The target is the DUF5679 domain-containing protein, and the binder is an antibody Fv, with each chain numbered sequentially from its own first residue.

Target sequence: MNEPTPSGPAPTQPSPVMGYCVKCREKRTMKDAKEVTMPGKGGERRAMKGVCEKCGTGMYRILGKK

Starting design, heavy and light chains: VH: QVQLQESGPGLVKPSETLSLTCTVSGGSSDGIIDYVGWIRQPPGKGLEWIGSIFGVGETYYNPSLKSRVTISVDTSKNQFSLKMNSMTAADTAVYYCARGRLPLVGGIIYLNGPQFDYWGQGTLVTVSS VL: QSALTQPPSVSGAPGQRVAISCTGSSANIGAGNDVHWYQQLPRTAPKLLIYGNNKRPSGVPDRFSGSQSGTSASLVITGLQPEDEADYFCQSEDSSNNPEVFGTGTKVTVL

Predicted starting complex, target first:
Amino acid sequence: MNEPTPSGPAPTQPSPVMGYCVKCREKRTMKDAKEVTMPGKGGERRAMKGVCEKCGTGMYRILGKK
Amino acid sequence: QVQLQESGPGLVKPSETLSLTCTVSGGSSDGIIDYVGWIRQPPGKGLEWIGSIFGVGETYYNPSLKSRVTISVDTSKNQFSLKMNSMTAADTAVYYCARGRLPLVGGIIYLNGPQFDYWGQGTLVTVSS
Amino acid sequence: QSALTQPPSVSGAPGQRVAISCTGSSANIGAGNDVHWYQQLPRTAPKLLIYGNNKRPSGVPDRFSGSQSGTSASLVITGLQPEDEADYFCQSEDSSNNPEVFGTGTKVTVL
């Protein structure tokens, strides 16, 4: 399903996680992204877990807590 | 700075389960979650990667060992565990835990190409009937 | 391939150059995966010597250098010293499921 109304102010795309893939050595998007909650040293952390769209390398985009 | 220490029994009987722990102290001040690998070395032979765990539960295993290996973490103690079932004489080896350095780029941690930059001193496990 | 292939031994006199090959396949080194190298002195744990094909951690002398081409990598030691007598292992990633593979190991003997 496409976004309901992309006219001007509409959200761009379904939260693509952009980043430099260290294996491809290029800017890539995260495929199969899923939000997860992870314990960390300073408490719980939210993250987007997925894989590089090209090479399949695992990725975690850290959200919220730093 | 980062220190790893293996602990567990040095002698295991055939068919029994090996249970080792690795305590990690120090670590990254920037909040990077530890990637810990288990590597073994039979006497006089080379290094074999057993498996790894990232943070609190994502595990990766050597396919040839996967059916009998479990790696886990107790985050309250920062302790990483290796269990290996059905031990045989061929499993006699020095067992190491090691910290793998993972890239953090633009707020993303990548699970590839770990550099094992800190190693424990290793523990000899002998499987003897 | 369950391991990267290295020669079992190489030797050289003090001051000389030795090279250690690390032969992989299109599934590991040939897929663009980096190669790391470890030095293991007798009765000690391995120590990271080269990472990312050719980079040296702090404290590693510049007489150690690494390179990668095609499906193979190489560690070169110039100005060989007696303390370089050790086992050397390469490491890379194999297949899409991130299995880490080590080389078969090379014993360097200083004559």

Every structure and every binding outcome described here was computed, not measured.

The first round took the starting design as the incumbent and made the mutation Y110N in the third CDR loop of the heavy chain (CDR-H3). Heavy Tyr110 had lain against target Tyr20, Cys21, Val22 and Met59, and its side chain had hydrogen-bonded to the backbone of Tyr20. By the model's reckoning, the Y110N variant was a stronger binder than the incumbent. Heavy Asn110 gave up most of the ring's contacts and kept only Val22, but its side chain now hydrogen-bonded to the backbone of both Tyr20 and Val22. A small polar side chain probably suited this exposed stretch of target backbone better than a large aromatic one. A hydrogen bond from light Asn33 to target Lys23 was lost along the way. Heavy Asn110 was carried forward.

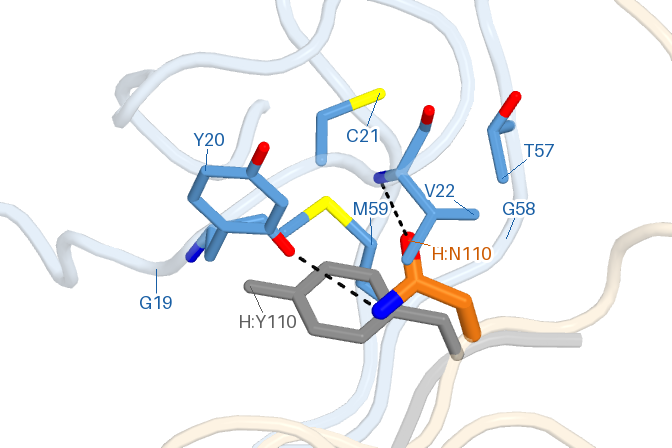
Close-up of heavy Y110N, with the old side chain in gray, the new one in orange and target residues including Tyr20, Cys21, Val22 and Met59 in blue. Dashes in these pictures mark polar contacts in a single prediction; the text follows the consensus of the predictions, so the two can differ.

The next round tested L111P, one residue further along CDR-H3. Heavy Leu111 paired backbone to backbone with target Gly58, while its side chain rested on Gly58 and Tyr60. L111P in the binder, when compared with the incumbent, produced far looser predicted binding. The model could not settle on a reliable placement for the variant, so there were no new contacts to read. Proline is limited in the backbone hydrogen bonds it can make, which may have cost the pairing with Gly58. The incumbent kept its leucine.

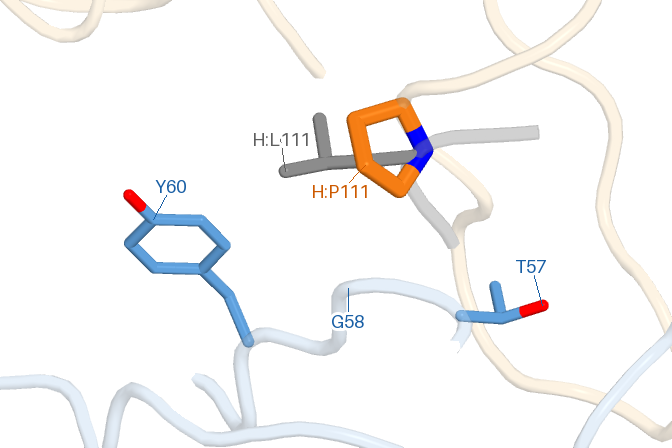
Close-up of heavy L111P, laid onto the earlier design's pose, with target residues Thr57, Gly58 and Tyr60.

Attention then moved to the second heavy-chain loop, CDR-H2, and the mutation F54S. The ring of heavy Phe54 sat against target Tyr60, its one contact. All told, the F54S variant was predicted to bind the target much more weakly. Again no dependable pose emerged. Serine is small and polar, and it likely could not replace the aromatic, nonpolar surface that Phe54 had offered to Tyr60. Heavy Phe54 stayed.

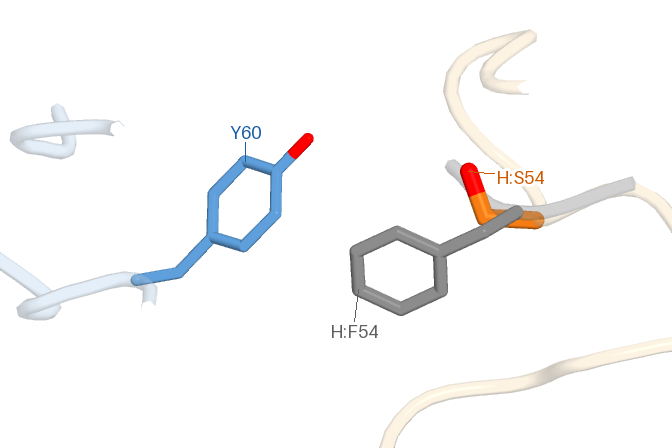
Close-up of heavy F54S, laid onto the earlier design's pose, with target residue Tyr60.

Heavy position 111 came up again, this time as L111Y. The incumbent's Leu111 still had its backbone pairing with target Gly58 and its side-chain contacts with Gly58 and Tyr60. What L111Y produced, where the target is concerned, was much weaker predicted binding. The variant had no trustworthy pose, so the contacts cannot show what failed. Tyrosine is larger than leucine and carries a polar hydroxyl, and either feature may have been a poor match for the space Leu111 filled. The mutation was dropped.

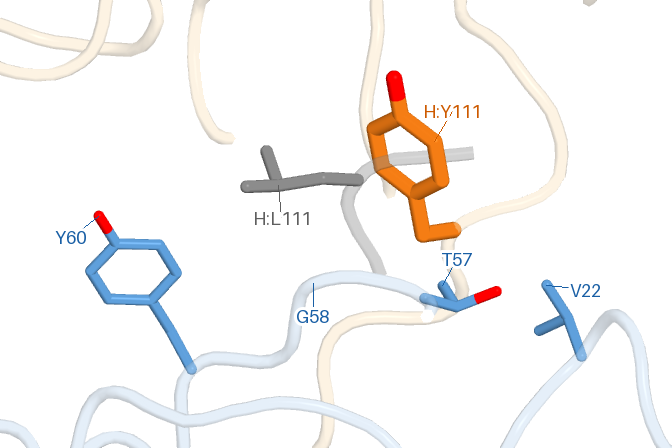
Close-up of heavy L111Y, laid onto the earlier design's pose, with target residues Val22, Thr57, Gly58 and Tyr60.

I109W was the next mutation, still in CDR-H3. Heavy Ile109 formed a backbone-to-backbone hydrogen bond with target Tyr60 and set its side chain against Ile62. Carrying I109W, the binder was predicted to attach to the target far less firmly. The model offered no placement worth interpreting. Tryptophan is nonpolar enough for a neighbor such as Ile62, so its much greater bulk is the likelier problem. The incumbent was unchanged.

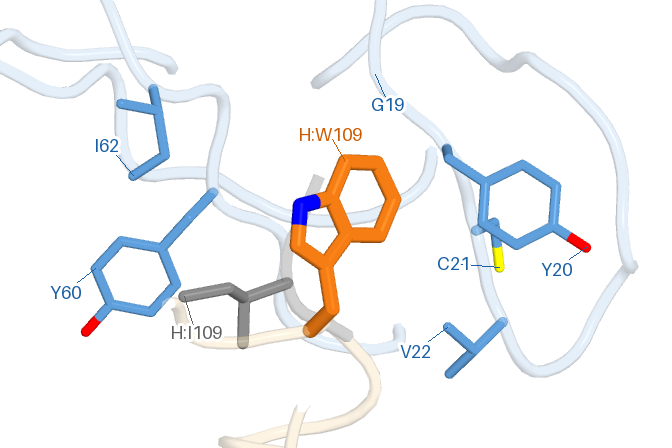
Close-up of heavy I109W, with target residues including Tyr20, Val22, Tyr60 and Ile62.

One residue earlier, the next round replaced heavy Ile108 with asparagine, I108N. In the incumbent, Ile108 touched target Gly19, Met59, Tyr60 and Arg61, a broad set of contacts for one side chain. As for I108N, the binder ended up binding far worse in the prediction, and its position on the target could not be assigned with any confidence. Asparagine ends in a polar amide and has no methyl group, so it was probably a poor stand-in for isoleucine's nonpolar contacts, notably the one with Met59. Heavy Ile108 was retained.

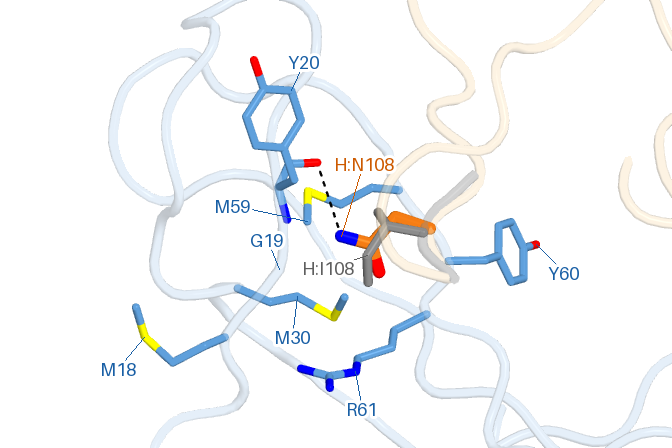
Close-up of heavy I108N, with target residues including Gly19, Tyr20, Met59, Tyr60 and Arg61.

The following round returned to CDR-H2 with F54G, which takes away the side chain that met target Tyr60. By the model's reckoning, the F54G variant was a far weaker binder than the incumbent. No reliable pose came with it. Glycine has nothing to lay against the tyrosine ring, so the loss of nonpolar contact is a reasonable explanation, though glycine's added flexibility could also have contributed. Phe54 remained in place.

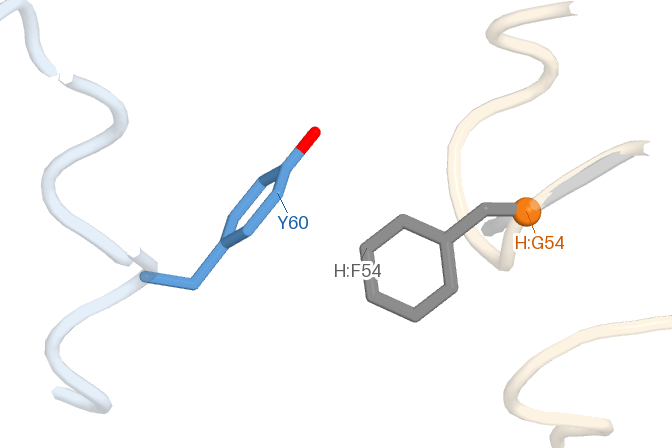
Close-up of heavy F54G, laid onto the earlier design's pose, with target residue Tyr60.

N110P then put the newly installed heavy Asn110 to the test. That side chain was hydrogen-bonded to the backbone of target Tyr20 and Val22 and also touched Val22. N110P in the binder, when compared with the incumbent, produced far looser predicted binding. The complex lost any clear placement. A proline side chain cannot form hydrogen bonds, so both of those links to the target backbone would have been forfeited, which probably mattered. Asn110 stayed.

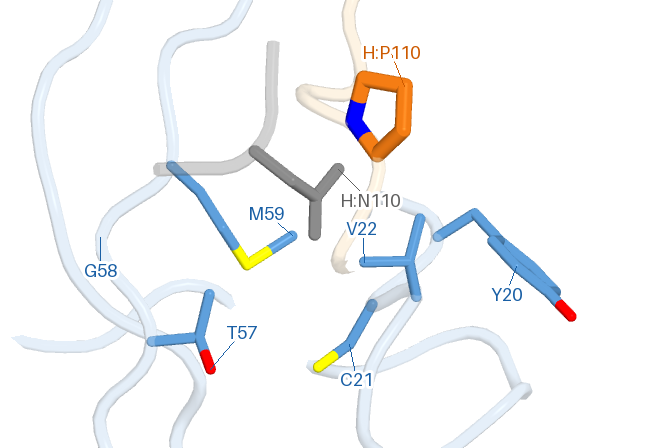
Close-up of heavy N110P, laid onto the earlier design's pose, with target residues including Tyr20, Cys21, Val22 and Met59.

The first heavy-chain loop, CDR-H1, came next, with the mutation I33P. Heavy Ile33 rested against target Met38. All told, the I33P variant was predicted to bind the target more strongly. Heavy Pro33 kept the same contact with Met38, so the local picture hardly changed. Elsewhere, heavy Asn112 came up against target Lys23, and light Asn33 regained its hydrogen bond to that lysine. Proline is nonpolar, as Met38 would favor, and its rigidity may have steadied the loop, but the contacts do not prove it. The incumbent now carried Pro33 and Asn110 in the heavy chain.

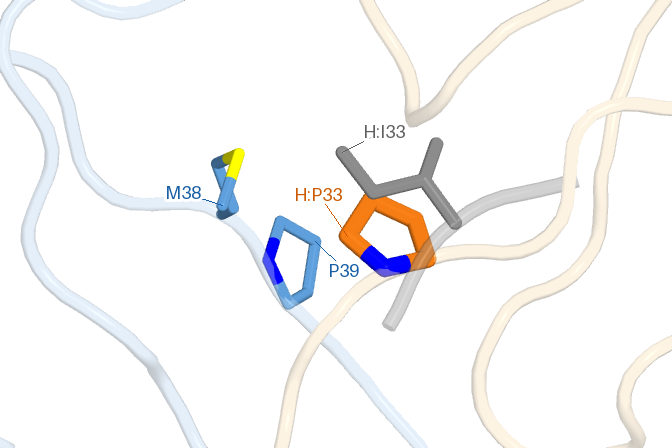
Close-up of heavy I33P, with target residues Met38 and Pro39.

G27R followed, also in CDR-H1. Heavy Gly27 made only marginal contact with target Lys41. What G27R produced, where the target is concerned, was essentially unaltered predicted binding. Heavy Arg27 found no lasting partner on the target, and light Asn33 and light Ser95 both lost hydrogen bonds to Lys23. An arginine has little to gain beside a lysine of the same charge, which may be why the longer side chain brought no benefit. With no improvement, the glycine was kept.

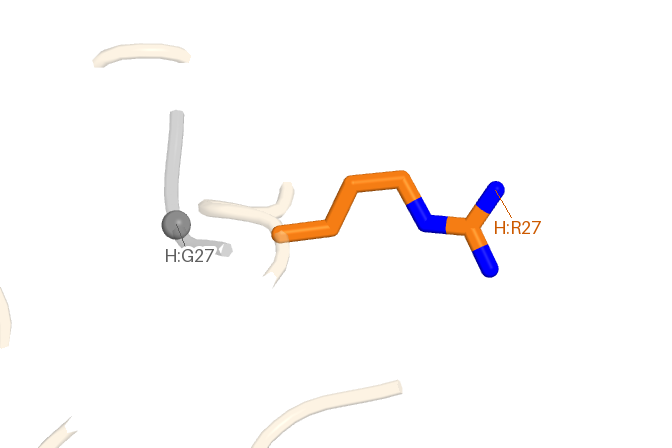
Close-up of heavy G27R, where no target residue is close enough to be drawn.

The next mutation was D30S, a few residues along the same loop. The backbone of heavy Asp30 hydrogen-bonded to target Arg45. Carrying D30S, the binder was predicted to attach to the target less firmly. Heavy Ser30 had no stable contact with the target, and the binder as a whole settled into a different position. Serine lacks aspartate's negative charge, which may have been helpful near a basic residue such as Arg45, though the shift makes any single cause hard to isolate. Asp30 stayed.

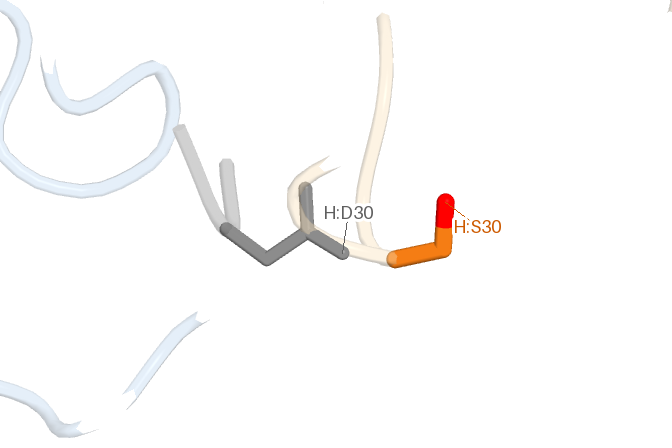
Close-up of heavy D30S, with the old binder laid onto the new pose and no target residue close enough to be drawn.

P33M revisited the proline at heavy position 33, which was touching target Met38. As for P33M, the binder ended up binding about as well as before in the prediction. Yet heavy Met33 had no steady contact with the target, and two contacts with Lys23 vanished, one from heavy Asn112 and one from light Asn33. Those losses would suggest a weaker complex, so the contacts do not account for the level result. Methionine is at least nonpolar, like proline and isoleucine. The incumbent held on to Pro33.

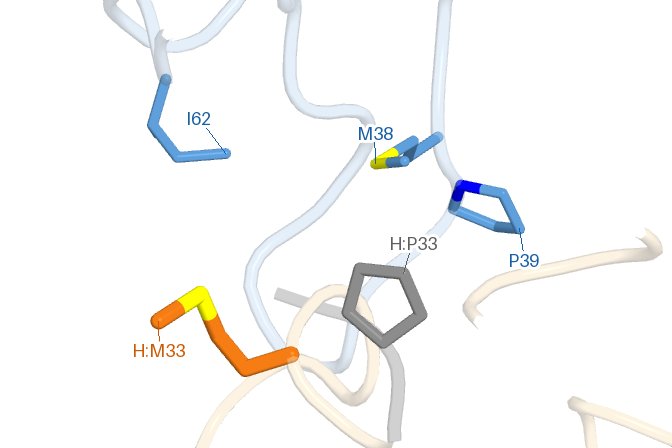
Close-up of heavy P33M, with target residues Met38, Pro39 and Ile62.

Back in CDR-H3, the next round tried G106R. Heavy Gly106 only grazed target Arg61. By the model's reckoning, the G106R variant was a far weaker binder than the incumbent. This was despite new contacts: heavy Arg106 lay against target Tyr20, and heavy Pro33 reached Pro39. The added contacts evidently did not compensate. A large, positively charged side chain so close to Arg61 is a plausible source of strain and repulsion. Gly106 was kept.

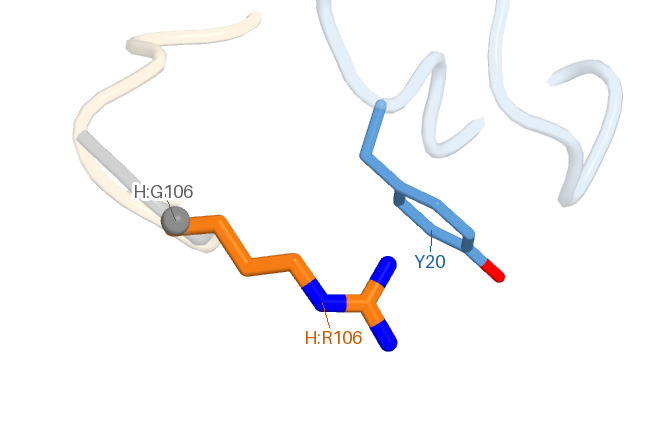
Close-up of heavy G106R, with target residue Tyr20.

N110P was then tried once more, now with Pro33 in the background. Heavy Asn110 was making the same contacts as before: side-chain hydrogen bonds to the backbone of target Tyr20 and Val22, and a touch on Val22. N110P in the binder, when compared with the incumbent, produced far looser predicted binding. As in the earlier background, no usable pose was found. The same inference holds, that a side chain unable to hydrogen-bond is badly suited to this spot. Asn110 stayed.

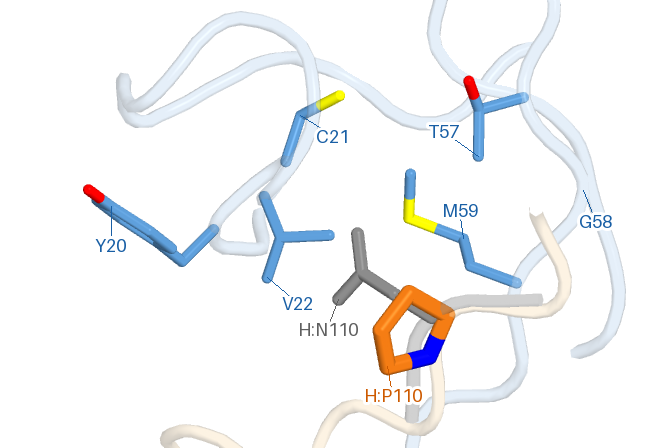
Close-up of heavy N110P in the Pro33 background, with target residues including Tyr20, Cys21, Val22 and Met59.

F54A was another look at the phenylalanine that leaned on target Tyr60. All told, the F54A variant was predicted to bind the target more weakly. This time there was a pose to examine. Heavy Ala54 no longer held any lasting contact, and the disturbance spread: heavy Pro33 came away from Met38, while heavy Val56 and Thr75 came away from Pro39. A new hydrogen bond from heavy Asn112 to Thr57 did not make up for this. Alanine is nonpolar but small, so the missing bulk and aromatic ring are the likely cause. Phe54 remained.

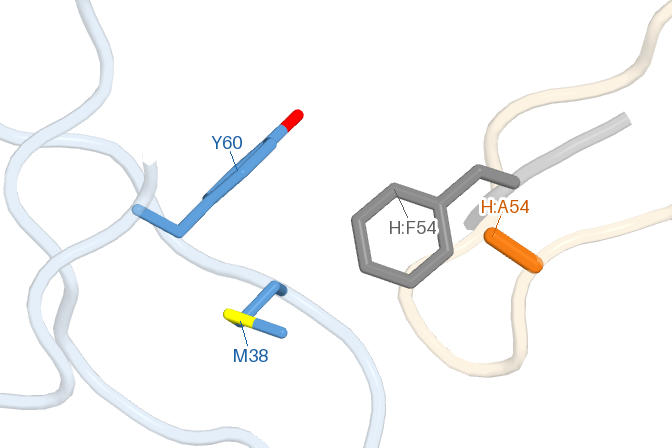
Close-up of heavy F54A, with target residues Met38 and Tyr60.

I108Q brought the run back to heavy Ile108 and its contacts with target Gly19, Met59, Tyr60 and Arg61. What I108Q produced, where the target is concerned, was much weaker predicted binding. The model gave no firm placement. Glutamine is about as long as isoleucine but ends in a polar amide, which was probably unwelcome where the side chain had made nonpolar contact. Ile108 was retained.

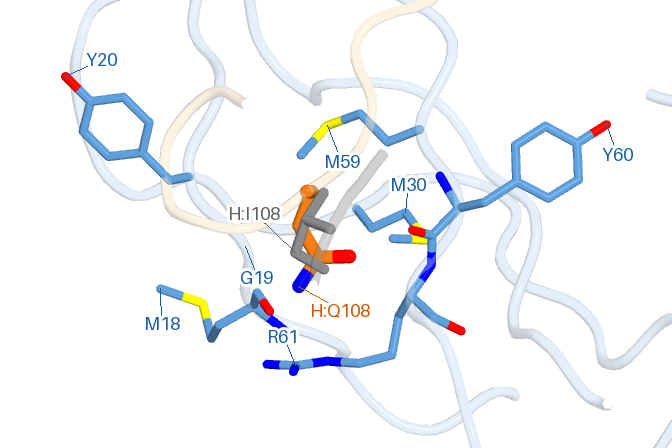
Close-up of heavy I108Q, laid onto the earlier design's pose, with target residues including Gly19, Tyr20, Met59, Tyr60 and Arg61.

At the same position, I108T was tried against the same set of isoleucine contacts. Carrying I108T, the binder was predicted to attach to the target far more firmly. Heavy Thr108 still touched Gly19 and Met59, added Tyr20, and formed a side-chain hydrogen bond to the backbone of Tyr20. Heavy Val105 also came to rest on Val22. The gains outweighed the loss of heavy Thr75's contact with Pro39 and of a salt bridge between light Asp34 and target Arg25. Threonine is compact and has both a methyl and a hydroxyl, so it could probably keep some nonpolar contact while adding a polar one. Thr108 joined the incumbent.

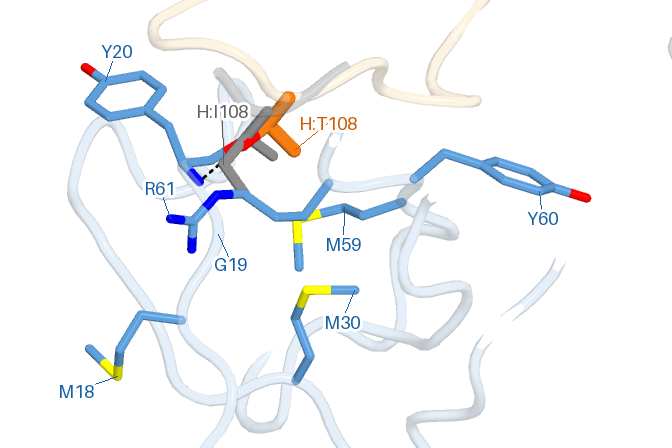
Close-up of heavy I108T, with target residues including Gly19, Tyr20, Met59, Tyr60 and Arg61.

The overall best design was therefore the starting antibody with I33P + I108T + Y110N, all in the heavy chain, and it was predicted to bind far better than the start.

Final design, heavy and light chains: VH: QVQLQESGPGLVKPSETLSLTCTVSGGSSDGIPDYVGWIRQPPGKGLEWIGSIFGVGETYYNPSLKSRVTISVDTSKNQFSLKMNSMTAADTAVYYCARGRLPLVGGTINLNGPQFDYWGQGTLVTVSS VL: QSALTQPPSVSGAPGQRVAISCTGSSANIGAGNDVHWYQQLPRTAPKLLIYGNNKRPSGVPDRFSGSQSGTSASLVITGLQPEDEADYFCQSEDSSNNPEVFGTGTKVTVL

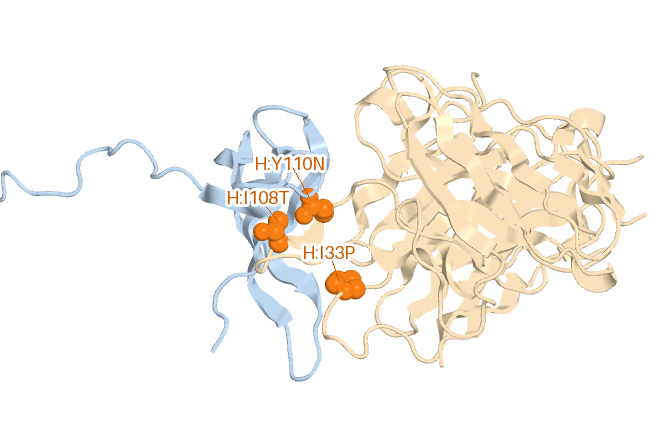
The whole final complex, with the target in pale blue, the binder in pale orange and the side chains that differ from the start as orange spheres.

What this target wants, as far as the predictions go, is a heavy chain whose CDR-H3 lines up along its strands. Backbone hydrogen bonds from heavy Gly107, Ile109 and Leu111 to target Ile62, Tyr60 and Gly58 form the core of the modelled interface. The predictions favor leaving Leu111 alone, since both proline and tyrosine failed there, and avoiding tryptophan at 109, the only replacement tried. At 110 they favor a small side chain that can hydrogen-bond to the backbone of Tyr20 and Val22: asparagine outdid tyrosine, and proline failed twice. At 108 they favor threonine, which is compact and only partly polar, over isoleucine, and they count heavily against the amides asparagine and glutamine.

In CDR-H2, position 54 calls for a large aromatic side chain against target Tyr60; serine, glycine and alanine all lost ground. Heavy Glu58, in a salt bridge with Lys49, and heavy Val56, on Pro39, look worth keeping, but neither was tested. Position 33 is more tolerant of nonpolar residues. Proline was preferred to isoleucine, yet methionine matched it, so the reason remains open. Heavy Asp30 is better kept than changed to serine. Finally, the target surface is rich in lysine and arginine, and added positive charge earned nothing: arginine was neutral at 27 and strongly unfavorable at 106, where its size may have been as much to blame as its charge.